Interviewer: The target is a plasmid stabilization protein from Flavobacteriaceae: MVREIIWTNNAEADLNFCFSEFLEHCESLDVTKRIFIEIYNSVSILATNAEIYKLDLLKKNNKGNIRFFEKHSYRISYLIDTKFVYILRIRPSRKEPLEF

The starting nanobody, numbered sequentially along its chain, is: EVQLVESGGGLVQPGGSLRLSCAASGFTFDRYDMYWVRQAPGKGLEWVATISVRSRKTYYVDSVKGRFTISRDNAKKSLYLQMNSLRAEDTAVYYCARDQLTITSGGLIFDNFFYRGQGTLVTVSS

Folding the sequences together gives this model.
């Protein structure tokens, strides 16, 4: 089964926010661009292998369809649907554990 | 739908002041760096100022340093530009703009000024 990857508005906003924060710290546009291209590309496996990562147990009413993984110390959460995988949120892994 | 609406432009004499405002809607305003850009008649877009998401850092093009101040109010989803000591060369249409990593069918695109409003005209008379 192959699903289409859908980036939610919240996930796109998260990506922009994380990019801004990383760039402010790193102070290298080239490094920051490379890191965030790699984060973006890391979701591609979910089109064919959406159930390979951990359940997000911090989400309400999770019935096995909300999962997460980490790339470059960012946590990416996603929702598995019949035809789609929705990229929900992106946050730094070390930031407040209650925010996924 | 992302919307940015600029206001506060007008006709002013050299040495005068204006305060520009930008009302934002349709997106999570406090998740984006915000920008003022301007376009003088017959010229391309020029970056003027940047303010980070938490107002921790501000940046200015050299020609406006010490004269212009960018600020934001995340609760009101508003961006501001205080312009002092205006000069004839500041005459332009001013736009507020949003930083954008754009997710397209072809991949990730870095476009810092993709979203901007219709602009507000500032004319500094000689």
């Amino acid at each position: 089964m192959v699903r289409e990857i859908i980036w939610t508005n919240n996930a796109e906003a998260d990506l922009n926010f994380c990019f801004s924060e990383f760039l402010e710290h790193c102070e290298s546009l080239d490094v920051t661009k490379r890191i965030f291209i790699e984060i973006y590309n890391s979701v591609s496996i979910l089109a064919t292998n959406a159930e390979i990562y951990k359940l997000d147990l911090l989400k309400k009413n999770n019935k096995g369809n909300i999962r997460f993984f980490e790339k470059h110390s960012y946590r990416i959460s996603y929702l598995i649907d019949t035809k789609f995988v929705y990229i929900l949120r992106i946050r730094p892994s070390r930031k407040e554990p209650l925010e996924f | 739908e992302v919307q940015l609406v600029e206001s506060g432009g007008g006709l002013v004499q050299p040495g005068g002041s204006l305060r520009l405002s930008c009302a934002a809607s349709g997106f999570t305003f406090d998740r984006y760096d915000m920008y003022w850009v301007r376009q003088a008649p017959g010229k391309g877009l020029e970056w003027v100022a940047t303010i980070s998401v938490r107002s921790r850092k501000t940046y200015y093009v050299d020609s406006v340093k010490g004269r212009f101040t960018i600020s934001r109010d995340n609760a009101k989803k508003s961006l501001y530009l205080q312009m002092n000591s205006l000069r004839a060369e500041d005459t332009a249409v001013y736009y507020c703009a949003r930083d954008q990593l754009t997710i397209t069918s072809g991949g990730l695109i870095f476009d810092n000024f993709f979203y901007r409003g219709q602009g507000t005209l500032v004319t500094v008379s000689s």

Designer: Structures and outcomes alike are computed predictions, with nothing measured in a lab.

Interviewer: Do the binder swaps Q100Y and I103E together strengthen binding?

Designer: No, predicted binding gets far weaker, so the start remains our template, the best design so far. Binder Q100 only grazes the target, while I103 rests against target W7, E12 and Y40. The variant has no reliable pose. Glutamate probably suits neither those rings nor the acidic E12, but either swap could be responsible.

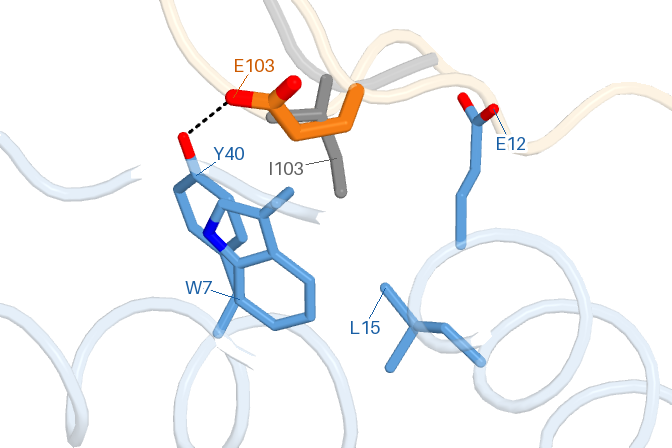
I103E with target W7, E12, L15 and Y40, showing the old side chain in gray, the new in orange and target residues in blue. Only one of the repeated predictions is pictured each time, with dashes for its possible hydrogen bonds; the description keeps to bonds found in a majority of the models.

Interviewer: With R31G and D99E, does it bind more tightly or more loosely?

Designer: More loosely, in the prediction, and its placement is uncertain. Glycine removes the CDR1 arginine that lies against target A13 and F17 and forms a salt bridge with D14. Binder D99 hardly meets the target, though this round cannot separate the swaps.

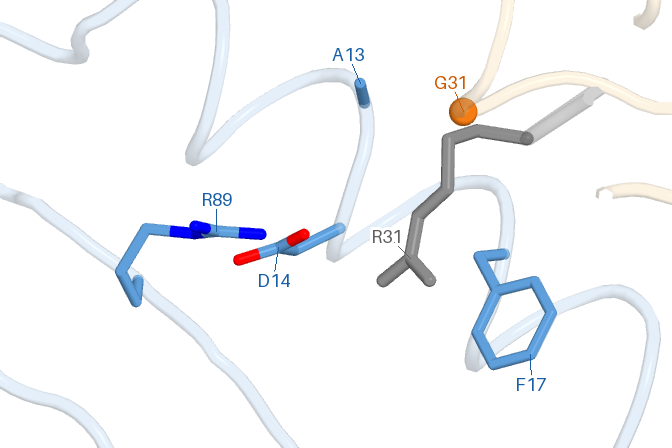
R31G with target A13, D14, F17 and R89.

Interviewer: Does R31S alone weaken or strengthen binding?

Designer: It weakens predicted binding. No dependable pose emerges, but a short, neutral serine presumably cannot replace arginine's packing or its pairing with target D14.

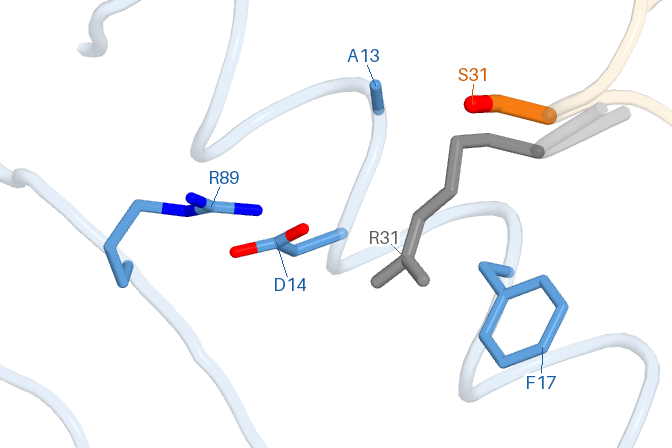
R31S with target A13, D14, F17 and R89.

Interviewer: Do D30R and L108D make the binder less effective?

Designer: Yes, far less effective as modelled, with no settled pose. Binder D30 only brushes target F17, whereas L108 in CDR3 covers target I37 and Y40. Burying a charge on that hydrophobic patch is the likelier problem, though neither swap appears alone.

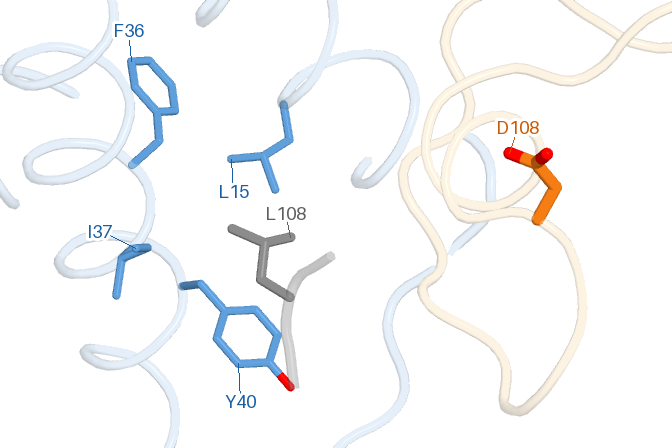
L108D, overlaid on the template's pose, with target L15, F36, I37 and Y40.

Interviewer: Does the Q100T variant bind more tightly than the template?

Designer: Yes, it is predicted to. Where glutamine skimmed target E12 and N16, this CDR3 threonine has a backbone hydrogen bond to N16 and packs against F19. Binder S52 also gains a hydrogen bond to target E24, and binder R54 meets target F17. The compact side chain may let the loops settle closer. Q100T joins the template.

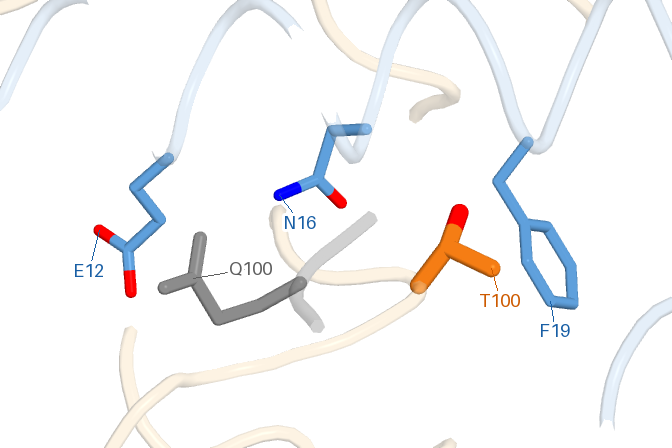
Q100T with target E12, N16 and F19.

Interviewer: Does V53Y strengthen binding?

Designer: No, computed binding gets much weaker. This CDR2 valine sits against target F17. Tyrosine may be too bulky there, although there is no trustworthy pose to confirm it.

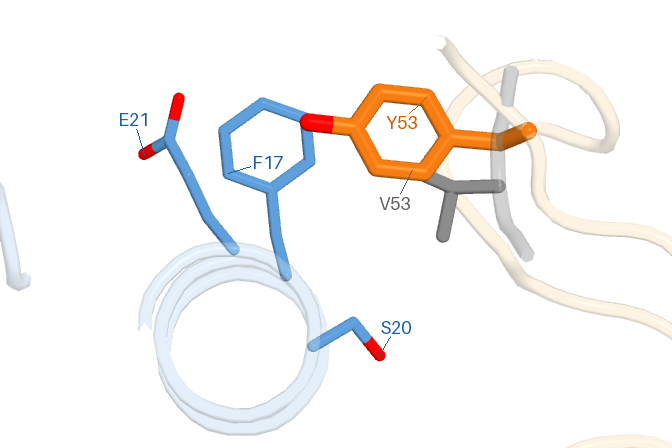
V53Y with target F17, S20 and E21.

Interviewer: Is binding tighter or looser with S52D?

Designer: Far looser, by prediction, with no clear placement. The CDR2 serine hydrogen-bonds to target E24, and aspartate would probably repel that glutamate.

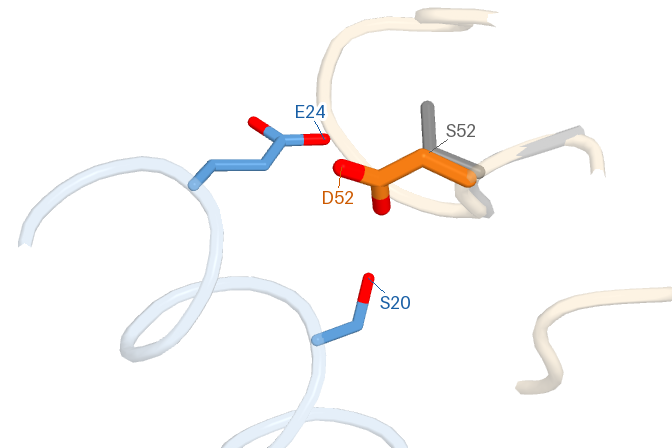
S52D, overlaid on the template's pose, with target S20 and E24.

Interviewer: Does T100K weaken or strengthen binding?

Designer: It greatly weakens modelled binding and leaves the pose uncertain. A long, charged lysine likely fits poorly where threonine nestles beside target N16 and F19.

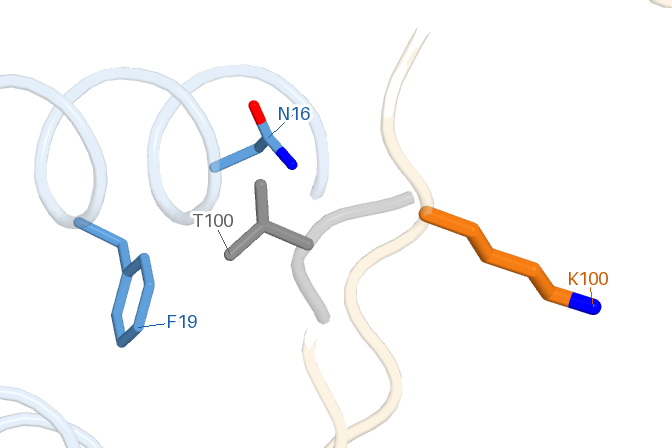
T100K with target N16 and F19.

Interviewer: Does D33E make the binder less effective?

Designer: Yes, it is predicted to be less effective. The CDR1 aspartate hydrogen-bonds to target S20, while glutamate merely leans on it. The charge is unchanged, so the extra length probably spoils the bond's geometry. New packing between binder R54 and target E21 does not compensate.

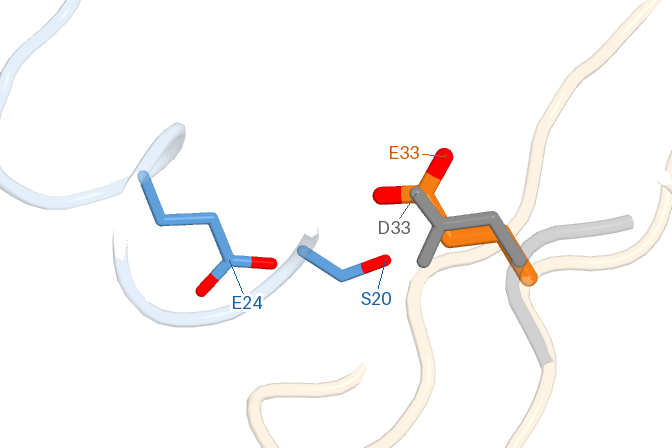
D33E with target S20 and E24.

Interviewer: Does the T100I variant bind more tightly?

Designer: No, less tightly in the model. Isoleucine keeps the contacts with target N16 and F19, but the pose shifts, and binder R31 loses its salt bridge to target D14 and its packing on F17. A somewhat larger side chain here seems to disturb a neighbouring loop's grip.

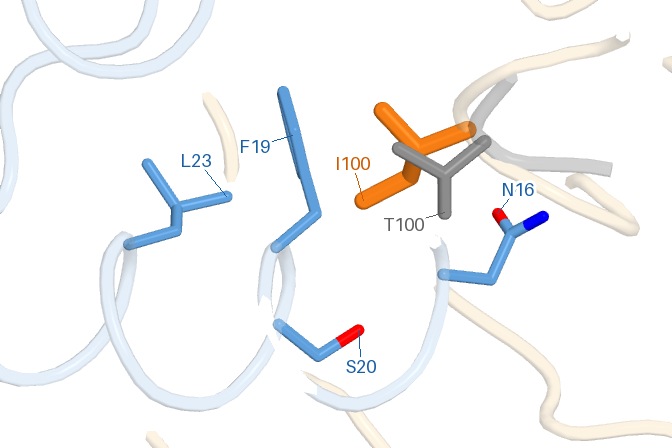
T100I with target N16, F19, S20 and L23.

Interviewer: Does R31Q strengthen binding?

Designer: No, expected binding gets far weaker, with no reliable pose. Glutamine is fairly long but cannot form the salt bridge with target D14. Together with the serine round, this suggests the positive charge matters, even with target R89 nearby.

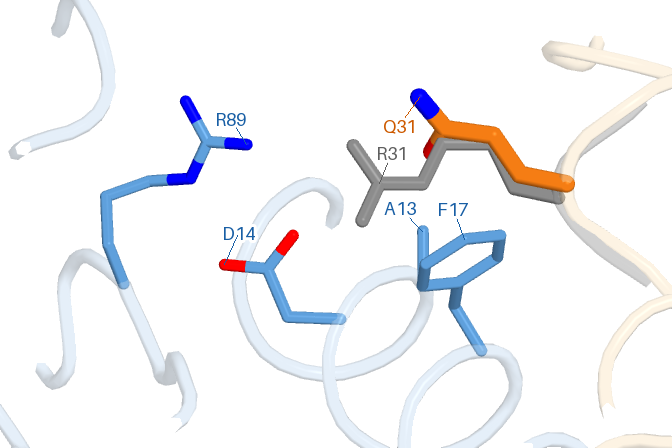
R31Q, overlaid on the template's pose, with target A13, D14, F17 and R89.

Interviewer: Does V53I bind more tightly or more loosely than the template?

Designer: More loosely, as computed. Isoleucine keeps valine's contact with target F17 and reaches S20, but binder R54 leaves target F17 and binder T100 loses its backbone bond to target N16. Extra local contact apparently costs fit elsewhere.

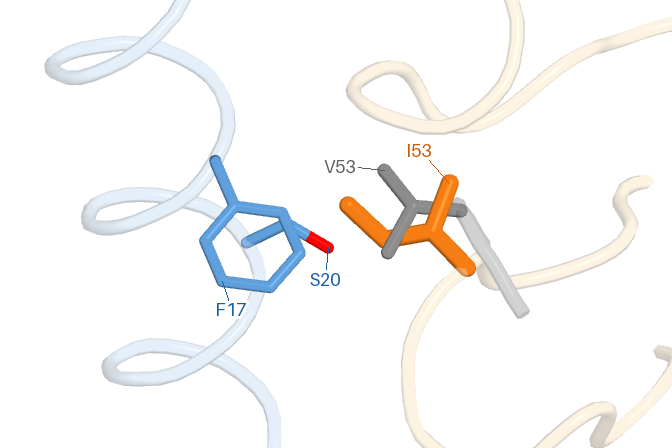
V53I with target F17 and S20.

Interviewer: Do I103Y and D111W weaken or strengthen binding?

Designer: They sharply weaken predicted binding, and the pose is unresolved. Binder I103 fits among target W7, E12, L15 and Y40, while binder D111 forms a salt bridge with target K33. Tyrosine may crowd the first site and tryptophan cannot keep the bridge, but their shares are unknown.

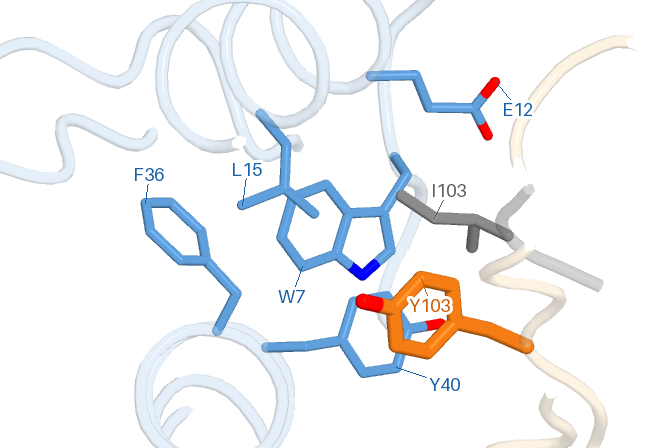
I103Y with target W7, E12, L15, F36 and Y40.

Interviewer: Does R56K make the binder less effective?

Designer: Yes, according to the prediction. This CDR2 arginine just brushes target E24, and lysine makes no lasting contact. Binder T100 also loses its backbone bond to target N16, but the local contacts explain little.

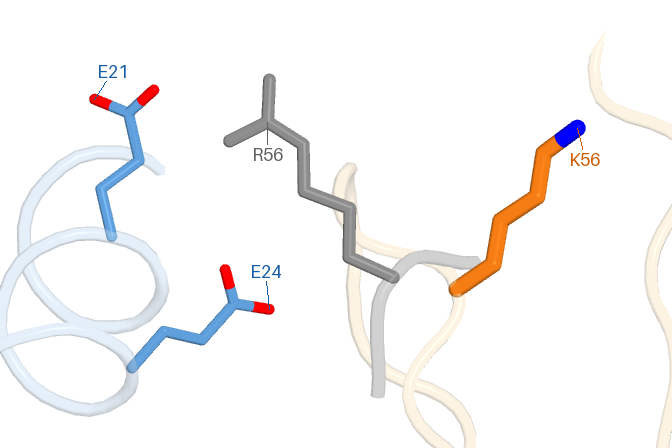
R56K with target E21 and E24.

Interviewer: With S55G and I103P, does it bind more tightly?

Designer: Yes, modelled binding is tighter. Proline keeps isoleucine's packing against target W7, E12, L15 and Y40 but, lacking an amide hydrogen, gives up the backbone bond to E12. Binder T104 and G107 gain backbone bonds to target Y40, and binder V53 reaches target S20. Binder R54 and L101 lose their packing on target F17 and N16, respectively.

Proline may hold CDR3 in a favorable shape. Binder position 55 has no stable contact before or after, yet glycine could help CDR2 turn, so the credit belongs to the pair. Both join the template.

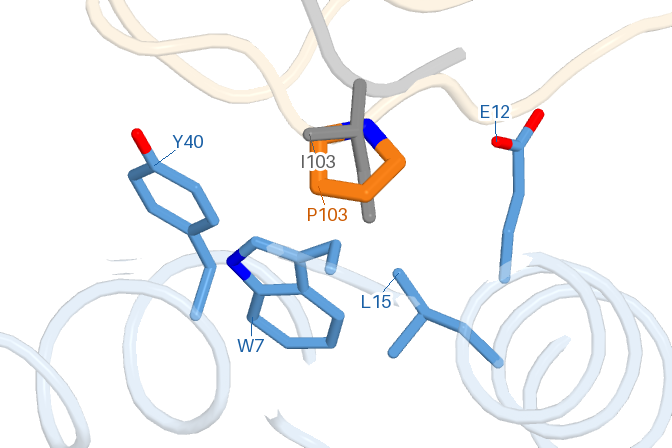
I103P with target W7, E12, L15 and Y40.

Interviewer: Does F114K strengthen binding?

Designer: Yes, it strengthens predicted binding. Neither residue at this CDR3 position makes steady contact with the target, so the contacts do not explain the gain. F114K joins the template.

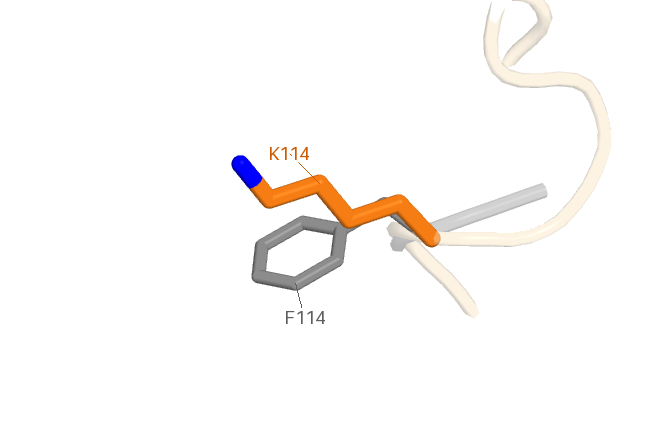
F114K, with no target residue close enough to draw.

Interviewer: Is binding tighter or looser with P103V?

Designer: Far looser, as computed. Valine restores the backbone bond to target E12 but loses L15. Binder D111 regains its salt bridge with target K33, while binder R31 and Y32 come away from target A13. This single swap supports a role for proline, whose shape seems worth more than that hydrogen bond.

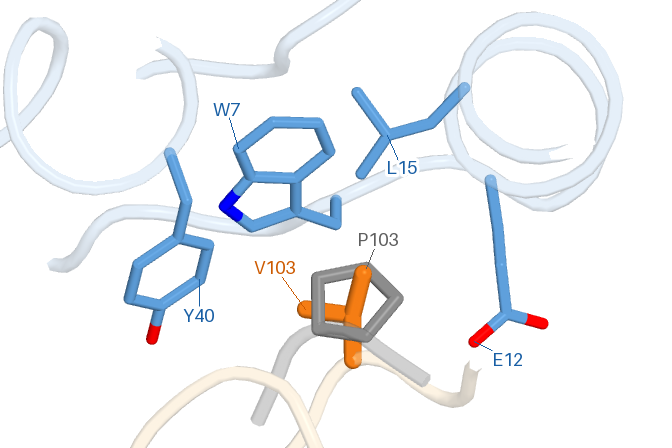
P103V with target W7, E12, L15 and Y40.

Interviewer: Does Y32V weaken or strengthen binding?

Designer: It greatly weakens expected binding. The CDR1 tyrosine lies across target A13 and N16, whereas valine scarcely reaches S20. The pose shifts, and although binder S52 gains contact with target E24, binder R31 loses its salt bridge with target D14. The ring probably helps seat the whole loop.

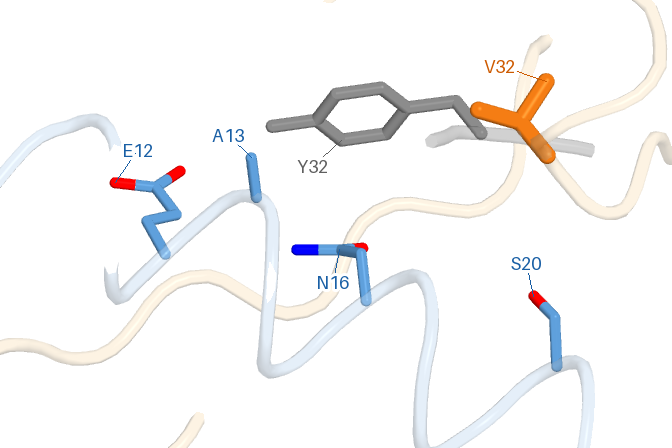
Y32V with target E12, A13, N16 and S20.

Interviewer: Does L101F make the binder less effective?

Designer: Yes, far less effective in the prediction, with no convincing pose. This CDR3 leucine fits against target L15 and F19, with a backbone bond to N16. Phenylalanine is also hydrophobic, but its rigid ring may not fit that space.

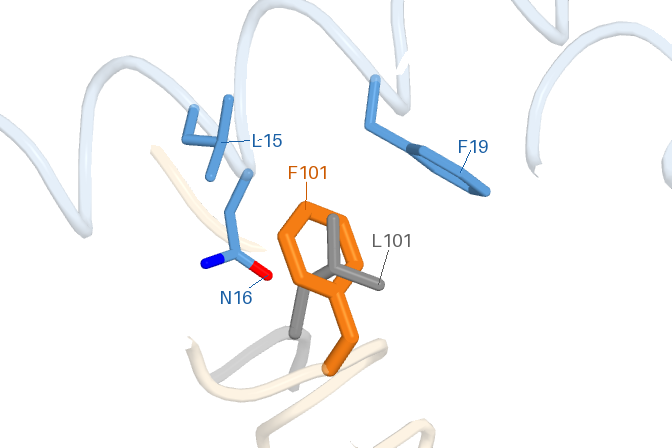
L101F with target L15, N16 and F19.

Interviewer: Which design is best overall?

Designer: The one carrying S55G, Q100T, I103P and F114K, which has a confidently modelled interface and is predicted to bind far better than the start: EVQLVESGGGLVQPGGSLRLSCAASGFTFDRYDMYWVRQAPGKGLEWVATISVRGRKTYYVDSVKGRFTISRDNAKKSLYLQMNSLRAEDTAVYYCARDTLTPTSGGLIFDNFKYRGQGTLVTVSS

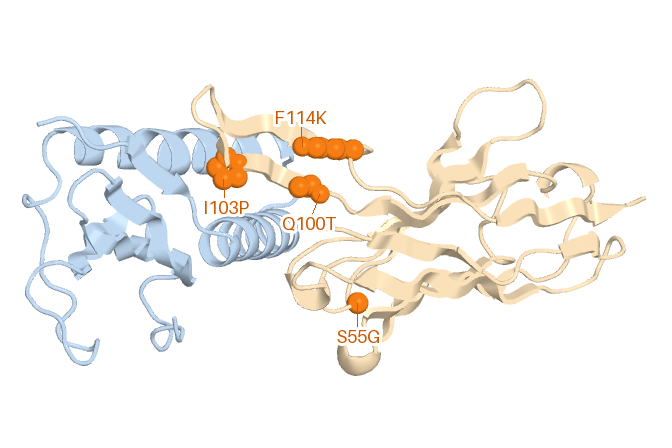
The final complex, with the target pale blue, the binder pale orange and side chains that differ from the start as orange spheres.

Interviewer: What does this target want from a binder?

Designer: The predictions favor a closely fitted, hydrophobic CDR3. Binder L101 covers target L15 and F19, and binder P103 sits by target W7 and Y40. Binder L108 meets target F36, I37 and Y40, and binder F110 meets target F19, K33 and I37. Compact threonine is preferred at binder position 100, while G55 and K114 are retained without a direct role in contact.

In CDR1, they favor a positive R31 for target D14, an aromatic Y32 over target A13 and N16, and a short D33 bonding to target S20. In CDR2, they favor a small V53 against target F17, with binder R54 and R56 forming salt bridges at the target's acidic E21 and E24 patch.

They argue against charges on the hydrophobic patches, an acid facing target E24, and extra bulk at binder positions 53, 100 and 101. Even conservative swaps lower predicted binding here, so length and shape deserve as much care as chemical class.